Target, a MoaD/ThiS family protein from Planctomycetia: MINITVEFFGIPRQRTGEAEASVSLGNDQGTLAGLLHQLSRDFIDFGDTCVVDGQLDPLYIANRDGEEFLTDPASTLKDGDRILILSSDAGG

Starting antibody Fv: VH: EVQLLESGGGLVQPGGSLRLTCATSGFTSDNYILSWVRQAPGKGLEWVSSYVEIIGRTYYADSVKGRFTISRDNSKSTLSLHMNSLRAEDSALYFCAKFQIPPRKKYYHNSWGQGTLVTVSS VL: DIQMTQSPSTLSASVGDRVTITCRASQSNIKFLAWYQQKPGKAPKLLIYTTSNLQSGVPSRFSGSGSGTEFTLTISSLQPDDFATYYCQHSSLKRSTFGQGTKVEIK

Predicted complex (target, then binder):
């Protein structure tokens, strides 16, 4: 099992109703896709509006602890990772 | 249109302080990163500090941590860089820049001011 | 901490030449790499974002490619307007890093 902390900002935060959540994944589910699948089960409205075909909608992006943007659904996650889910829709 | 205009540069002695201001306009959303990027004469670009609006956090290059403070005042549409304990190596043209968090396949824009010159010398 | 190393530092070329500039990263997790052009006395101008996407208004002779730790900017047929200094940039939320720059000069 790996334990992930997820912080939500913008629309993702509205759709989960939470500033953050703790998620446990099996070691074979330790990817961004695995995390998004679990978050979609834990937060139905988030899954319905922010996740498309097992990936974040292009208006959103994941970031590991402010250091690394995660775009590949196969990106590996480690126990203790802090994943930020951001609204990246930009005006002018 | 997005516009960025820096001011507050000048001549200052080592150990002194200076406040740079960037007037910002034309922003249509709050989903942006505002940064200070500097360039010493004849040298390359060096990132100094960022304010990331959507998460409400500030970040600094190691070379300026503890000496510089970035702040955003949305009511006055300004970004500030308060610089303390200035050193000769801080002498540079300081740009204000707006970056966006890129979506994978949507539009992407960034904007730069023209810069304000800081000279740290006796 | 990601280091970005550009090569060459200076490149002499003639109008019509194919020019290639390389940016190497110290780590392989680069997702959003950009290329900028800068002329003396001017702010940098964005050419390429996310490794290979041409910015609106930038001539099609500019292209970007790369993955892992190695990224390139290519000018397929150098024009007089292209004599400038070029920078690569890696960005995350907490930090940004520029390459040292490559000056493209007239031969």
């Amino acid at each position: 099992m790996i334990n992930i902390t997820v912080e939500f900002f913008g629309i993702p935060r509205q759709r989960t109703g939470e500033a953050e959540a703790s998620v446990s994944l099996g070691n074979d589910q330790g990817t961004l896709a695995g995390l998004l699948h679990q978050l979609s089960r834990d937060f139905i409205d988030f899954g319905d509006t922010c996740v498309v075909d097992g990936q974040l909608d292009p208006l959103y992006i994941a970031n590991r602890d402010g250091e690394e943007f995660l775009t590949d659904p196969a990106s590996t996650l480690k126990d203790g990772d802090r994943i930020l889910i951001l609204s990246s829709d930009a005006g002018g | 249109e997005v516009q960025l205009l820096e001011s507050g540069g000048g001549l200052v002695q080592p150990g002194g302080s200076l406040r740079l201001t960037c007037a910002t306009s034309g922003f249509t959303s709050d989903n942006y990163i505002l940064s200070w990027v500097r360039q010493a004469p004849g040298k390359g670009l060096e990132w100094v500090s960022s304010y990331v609006e959507i998460i409400g956090r500030t970040y600094y290059a190691d070379s300026v941590k503890g000496r510089f403070t970035i702040s955003r005042d949305n009511s006055k549409s300004t970004l500030s860089l308060h610089m303390n304990s200035l050193r000769a190596e801080d002498s540079a043209l300081y740009f204000c820049a707006k970056f966006q968090i890129p979506p994978r396949k949507k539009y992407y824009h960034n904007s730069w001011g023209q810069g304000t010159l800081v000279t740290v010398s006796s | 901490d990601i280091q970005m190393t550009q090569s060459p530092s200076t490149l002499s070329a003639s109008v019509g030449d194919r020019v290639t500039i390389t940016c190497r990263a110290s780590q392989s997790n680069i997702k959003f790499l950009a290329w900028y052009q800068q002329k003396p006395g001017k702010a940098p101008k964005l050419l390429i974002y996310t490794t290979s996407n041409l910015q609106s208004g930038v001539p099609s002779r500019f292209s970007g490619s790369g993955s892992g730790t190695e990224f390139t900017l290519t000018i397929s047929s150098l024009q007089p307007d292209d004599f400038a200094t070029y920078y690569c940039q890696h960005s995350s939320l907490k930090r940004s890093t520029f390459g040292q720059g490559t000056k493209v000069e007239i031969k």

The site combines a hydrophobic strand surface (Phe9, Ile61, Phe69, Leu84, Leu86) with acidic Glu7, an acidic turn from Asp65 to Glu68, and the tail around Ser88. Antibody residues carry H: or L: for the heavy or light chain, and target residues have no prefix. Numbering is sequential along each chain.

All structures and outcomes here are computed, not measured. Each variant is compared with the parent sequence, the best design up to that point.

## Variant 1

What does L:Ser92Tyr do in CDR-L3?

Result: It ranks worse. Serine touches Glu67 and hydrogen-bonds to the Gly66 backbone, while tyrosine gives up that bond and lies against Glu67 and Glu68. A bulky ring may fit this turn poorly.

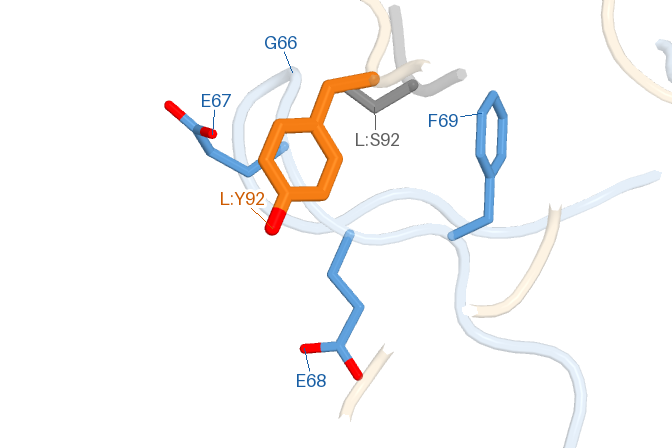
L:Ser92Tyr beside Gly66 to Phe69, with the old side chain gray, the new one orange and target residues blue. Only one of the repeated predictions is pictured each time, with dashes for its possible hydrogen bonds; the text counts only contacts that most of the models share.

## Variant 2

How does H:Asn31Ala fare in CDR-H1?

Result: It ranks better and becomes the parent sequence. Asparagine contacts Asp89 and bonds to the Ser88 backbone. Alanine rests on Ser88 and forms a backbone-to-backbone hydrogen bond with it, suggesting that a small side chain lets the main chains meet.

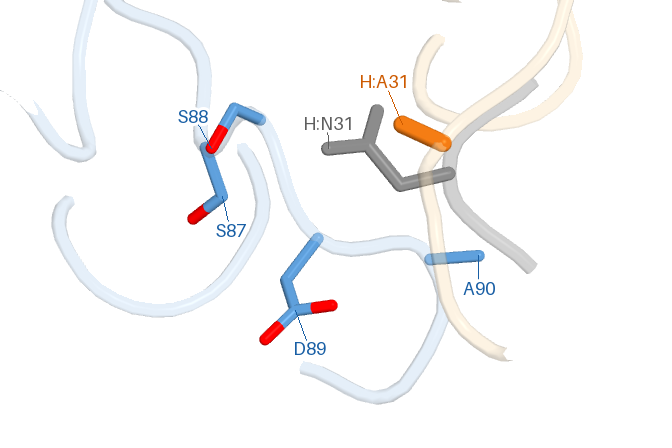
H:Asn31Ala beside Ser87 to Ala90.

## Variant 3

What follows from pairing H:Asp30Leu in CDR-H1 with L:Leu93Arg in CDR-L3?

Result: The pair ranks far worse, with no reliably modelled complex. Removing the negative charge near Asp89 should ease repulsion, but L:Leu93 nestles among Asn63, Gly66, Phe69 and Leu86, where a charged group is probably hard to bury.

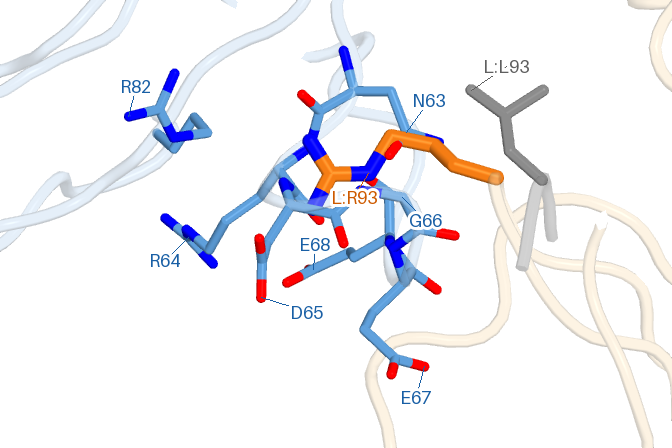
L:Leu93Arg overlaid on the parent pose, near Asn63 to Glu68 and Arg82.

## Variant 4

What happens with H:Ile55Met in CDR-H2 plus L:Leu93Ile?

Result: The ranking is essentially unchanged, so the parent sequence stays. Methionine keeps Phe9 and Leu84 and adds Leu86, while isoleucine reproduces leucine's contacts. Both swaps preserve hydrophobic character, which may explain the tolerance.

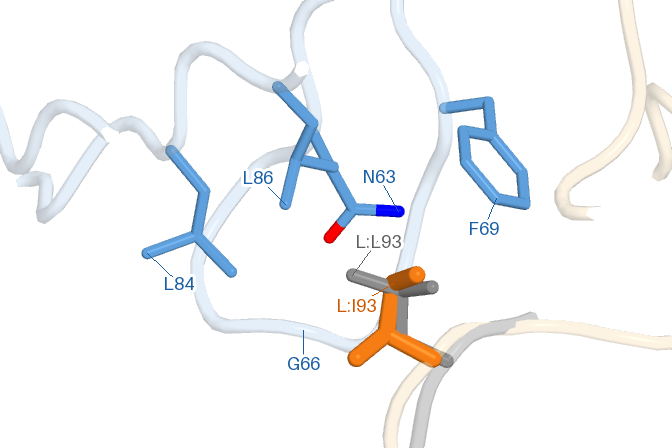
L:Leu93Ile among Asn63, Gly66, Phe69 and Leu86.

## Variant 5

How does L:Leu93Lys do alone?

Result: It ranks far worse, and the antibody cannot be placed with confidence. This isolates the damage to L:93, where a charged amine is likely a poor substitute for leucine against Phe69 and Leu86.

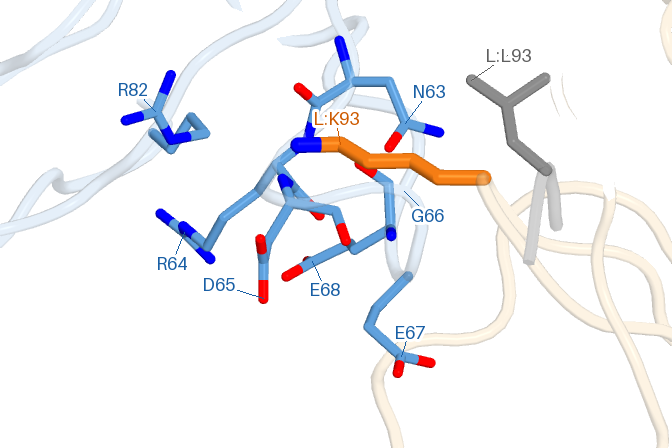
L:Leu93Lys overlaid on the parent pose, near Asn63 to Glu68 and Arg82.

## Variant 6

Where do H:Arg57Lys in CDR-H2 and L:Asn29Ala in CDR-L1 leave the design?

Result: They leave it ranking worse. Lysine, though still positive, does not maintain arginine's salt bridge to Glu7. Alanine only grazes Glu68, where asparagine rested, and the bridge from L:Lys31 to Glu68 also disappears. Either mutation could be responsible.

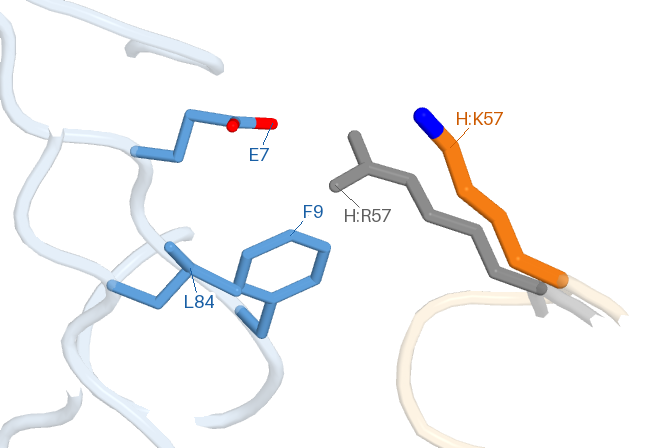
H:Arg57Lys near Glu7, Phe9 and Leu84.

## Variant 7

What about H:Ile55Val with H:Lys105Phe in CDR-H3?

Result: This combination ranks worse. The shorter valine holds Phe9 but loses Leu84, a plausible cost. H:105 stays peripheral, trading faint contact with Leu59 and Ser88 for faint contact with Pro58.

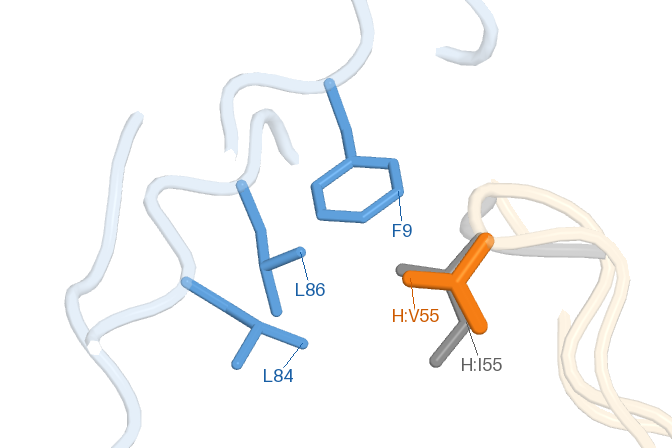
H:Ile55Val near Phe9, Leu84 and Leu86.

## Variant 8

How do H:Ile55Met and L:Ser92Val fare together?

Result: They rank better, and both are carried forward. Methionine retains Phe9 and Leu84, and valine stays against Glu67 without serine's bond to Gly66. The gain may be indirect: H:Ile54 picks up Gly10 and Ser87, and L:Lys31 bonds to the Phe69 backbone.

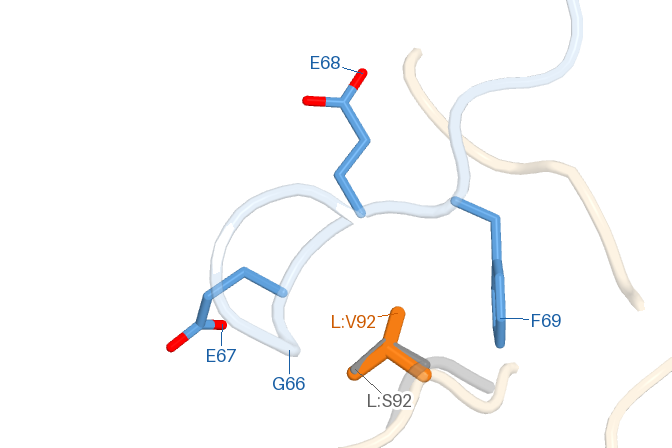
L:Ser92Val beside Gly66 to Phe69.

## Variant 9

What is the effect of H:Arg57Tyr with L:Leu93Val?

Result: The design ranks far worse. Tyrosine replaces the Glu7 salt bridge with a hydrogen bond, while the smaller valine keeps leucine's partners. H:Ile54 and H:Ile101 lose Leu86, although H:Met55 gains it. Lost charge pairing and looser packing could both contribute.

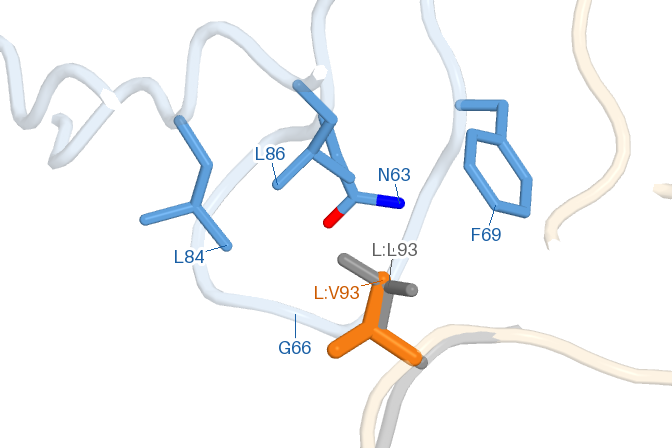
L:Leu93Val among Asn63, Gly66, Phe69 and Leu86.

## Variant 10

What comes of H:Pro102Asn in CDR-H3 and L:Lys94Gln in CDR-L3?

Result: Together they rank far worse. Asparagine leaves proline's place on Phe69 for Ile61, Ser88 and the Pro58 backbone. Glutamine keeps lysine's hydrogen bonds but cannot form its salt bridge to Asp65. Removing the rigid proline may also loosen CDR-H3.

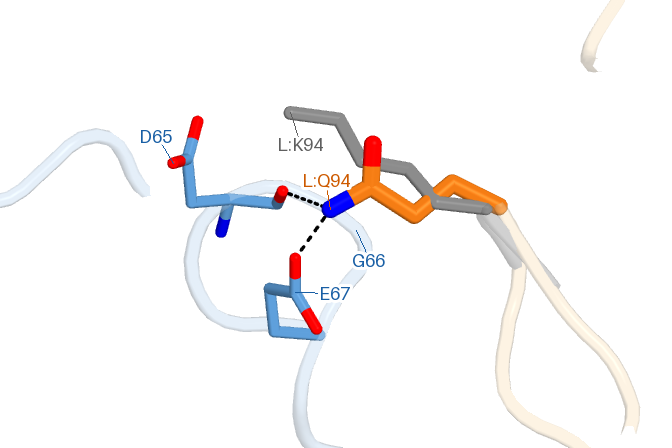
L:Lys94Gln beside Asp65, Gly66 and Glu67.

## Variant 11

How does H:Ala31Tyr combine with L:Lys31Asn in CDR-L1?

Result: The variant ranks about level with the parent sequence and is not kept. Tyrosine spreads over Ser87, Ser88 and Asp89, which alanine only brushes in this parent. Asparagine forfeits lysine's Glu68 salt bridge and Phe69 hydrogen bond, so gains and losses may cancel.

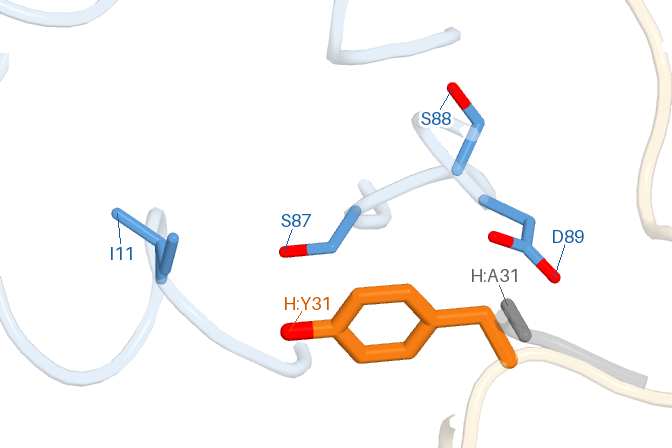
H:Ala31Tyr near Ile11 and Ser87 to Asp89.

## Variant 12

What does L:Lys94Gln do by itself?

Result: It ranks worse. Glutamine gains a hydrogen bond to Glu67 but loses both the salt bridge and the hydrogen bond to Asp65, which lysine seems to suit better. The milder drop suggests that H:Pro102Asn added to the damage in variant 10.

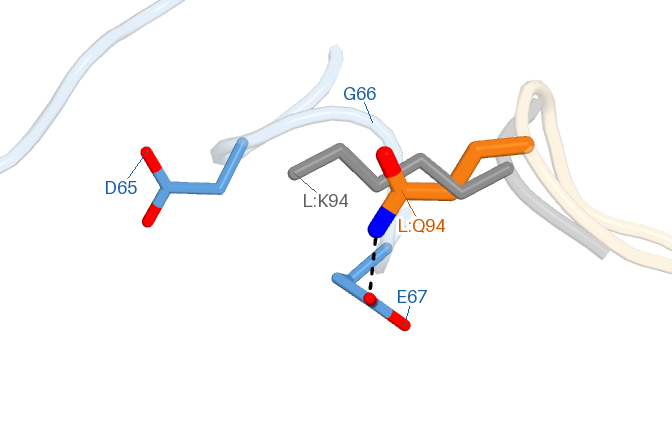
L:Lys94Gln with Asp65 to Glu67.

## Variant 13

What happens when H:Ile101Gln in CDR-H3 accompanies L:Asn29Arg?

Result: The pair ranks better and enters the parent sequence. Glutamine exchanges isoleucine's packing against Phe69, Leu86 and Ser88 for a hydrogen bond to the Ser87 backbone. Arginine keeps asparagine's contact with Glu68 and takes over the salt bridge from L:Lys31. Either new polar link could explain the gain.

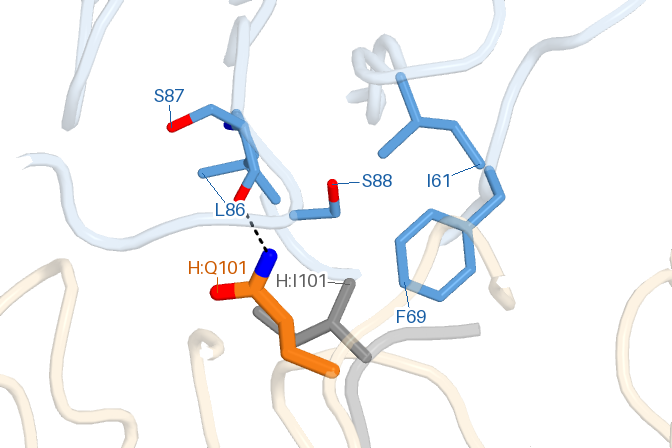
H:Ile101Gln near Ile61, Phe69 and Leu86 to Ser88.

## Variant 14

How does the design respond to H:Pro102Gln with L:Ser91Gly in CDR-L3?

Result: It ranks far worse, and the antibody shifts on the target. Glutamine contacts Asp89 instead of Phe69, and glycine loses serine's slight touch on Phe69. Backbone bonds to Ser88 and Ala90 break, perhaps because both mutations add loop flexibility.

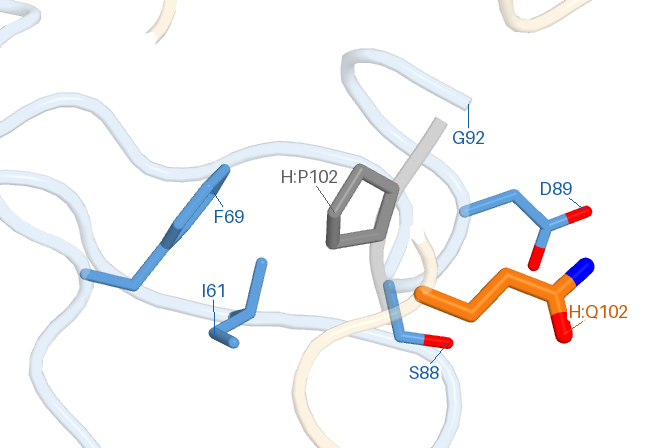
H:Pro102Gln near Ile61, Phe69, Ser88 and Asp89.

## Variant 15

What do L:Phe32Pro in CDR-L1 and L:Arg95Ile in CDR-L3 bring?

Result: They rank far worse, with a displaced pose. Proline loses the aromatic ring's contacts with Ile61 and Phe69, and isoleucine touches Glu67 without arginine's salt bridge. Two likely anchors go at once, so their costs cannot be separated.

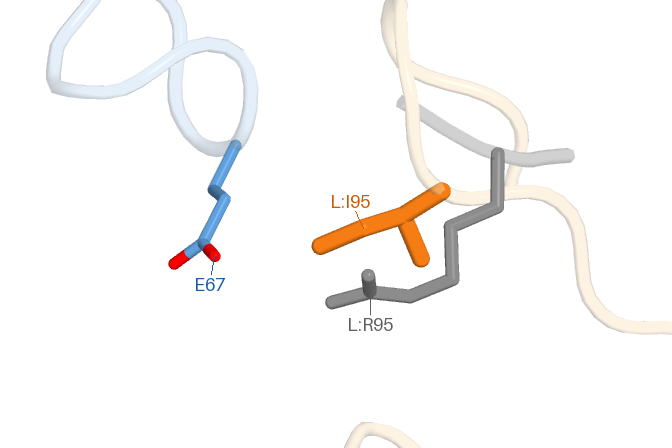
L:Arg95Ile beside Glu67.

## Variant 16

Where does H:Ala31Leu plus L:Lys94Arg land?

Result: It ranks worse. Arginine adds salt bridges to Asp65 and Glu67, and leucine extends to Ser87 and Asp89. However, the backbone bonds from H:31 to Ser88 and H:Ser29 to Ala90 vanish, which may outweigh those additions.

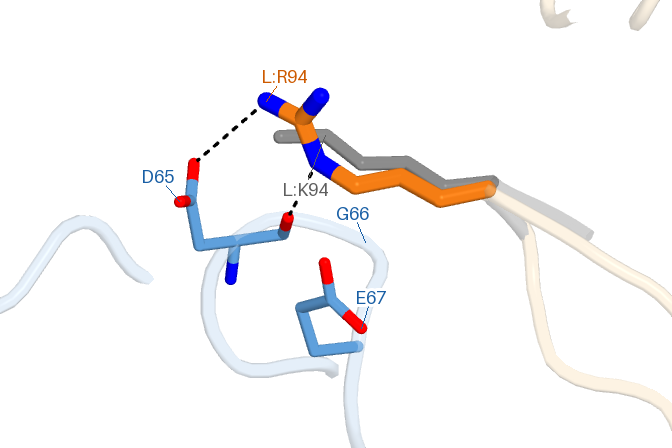
L:Lys94Arg beside Asp65, Gly66 and Glu67.

## Variant 17

How do L:Leu93Trp and L:Arg95Lys fare?

Result: This variant ranks far worse and yields no dependable pose, so new contacts cannot be read. Tryptophan may be too large for leucine's niche by Phe69 and Leu86, and lysine may not reproduce arginine's bridge to Glu67.

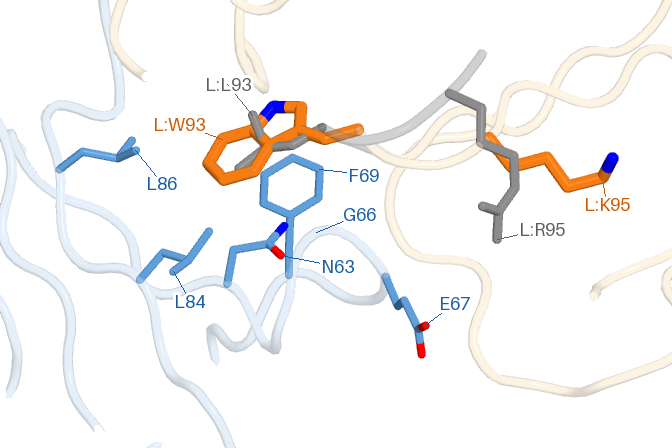
L:Leu93Trp and L:Arg95Lys with Asn63, Glu67, Phe69 and Leu86.

## Variant 18

What is the outcome of H:Asp30Val with H:Pro102Leu?

Result: The two rank far worse. Valine removes the like charge near Asp89 but finds no lasting contact, while leucine keeps Phe69 and adds Ile61 and Ser88. CDR-H1 loses its backbone bonds to Ser88 and Ala90. Proline's influence on loop shape may matter more than extra packing.

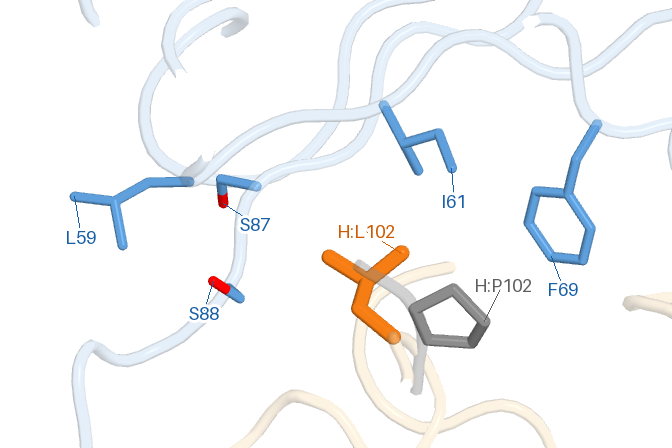
H:Pro102Leu near Leu59, Ile61, Phe69 and Ser88.

## The design and its target

Variant 13 is the best overall: VH: EVQLLESGGGLVQPGGSLRLTCATSGFTSDAYILSWVRQAPGKGLEWVSSYVEIMGRTYYADSVKGRFTISRDNSKSTLSLHMNSLRAEDSALYFCAKFQQPPRKKYYHNSWGQGTLVTVSS VL: DIQMTQSPSTLSASVGDRVTITCRASQSRIKFLAWYQQKPGKAPKLLIYTTSNLQSGVPSRFSGSGSGTEFTLTISSLQPDDFATYYCQHSVLKRSTFGQGTKVEIK

It carries H:Asn31Ala, H:Ile55Met, H:Ile101Gln, L:Asn29Arg and L:Ser92Val, ranks far better than the start, and has a confidently predicted interface.

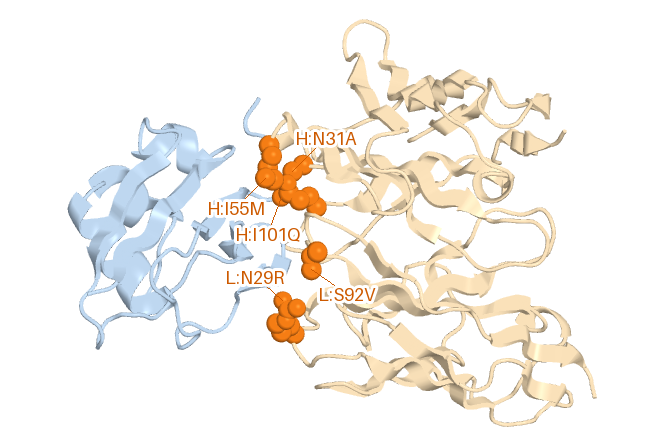
The final complex, with the target pale blue, the antibody pale orange and mutated side chains as orange spheres.

On the target's strands, the predictions favor well-sized hydrophobic groups: leucine or perhaps isoleucine at L:93, methionine or isoleucine at H:55 to span Phe9 and Leu84, and L:Phe32 against Ile61 and Phe69. Around these they favor positive partners for the acids, with H:Arg57 at Glu7, L:Lys94 by Asp65, L:Arg95 at Glu67 and L:Arg29 at Glu68. The tail is held through its backbone by H:Ser29, a small H:Ala31 and a polar H:Gln101.

The clearest things to avoid are positive charge at L:93, tyrosine in place of a compact residue at L:92, and glutamine at L:94. The predictions also favor keeping H:Pro102 and avoiding tryptophan or valine at L:93, although that evidence comes from paired mutations.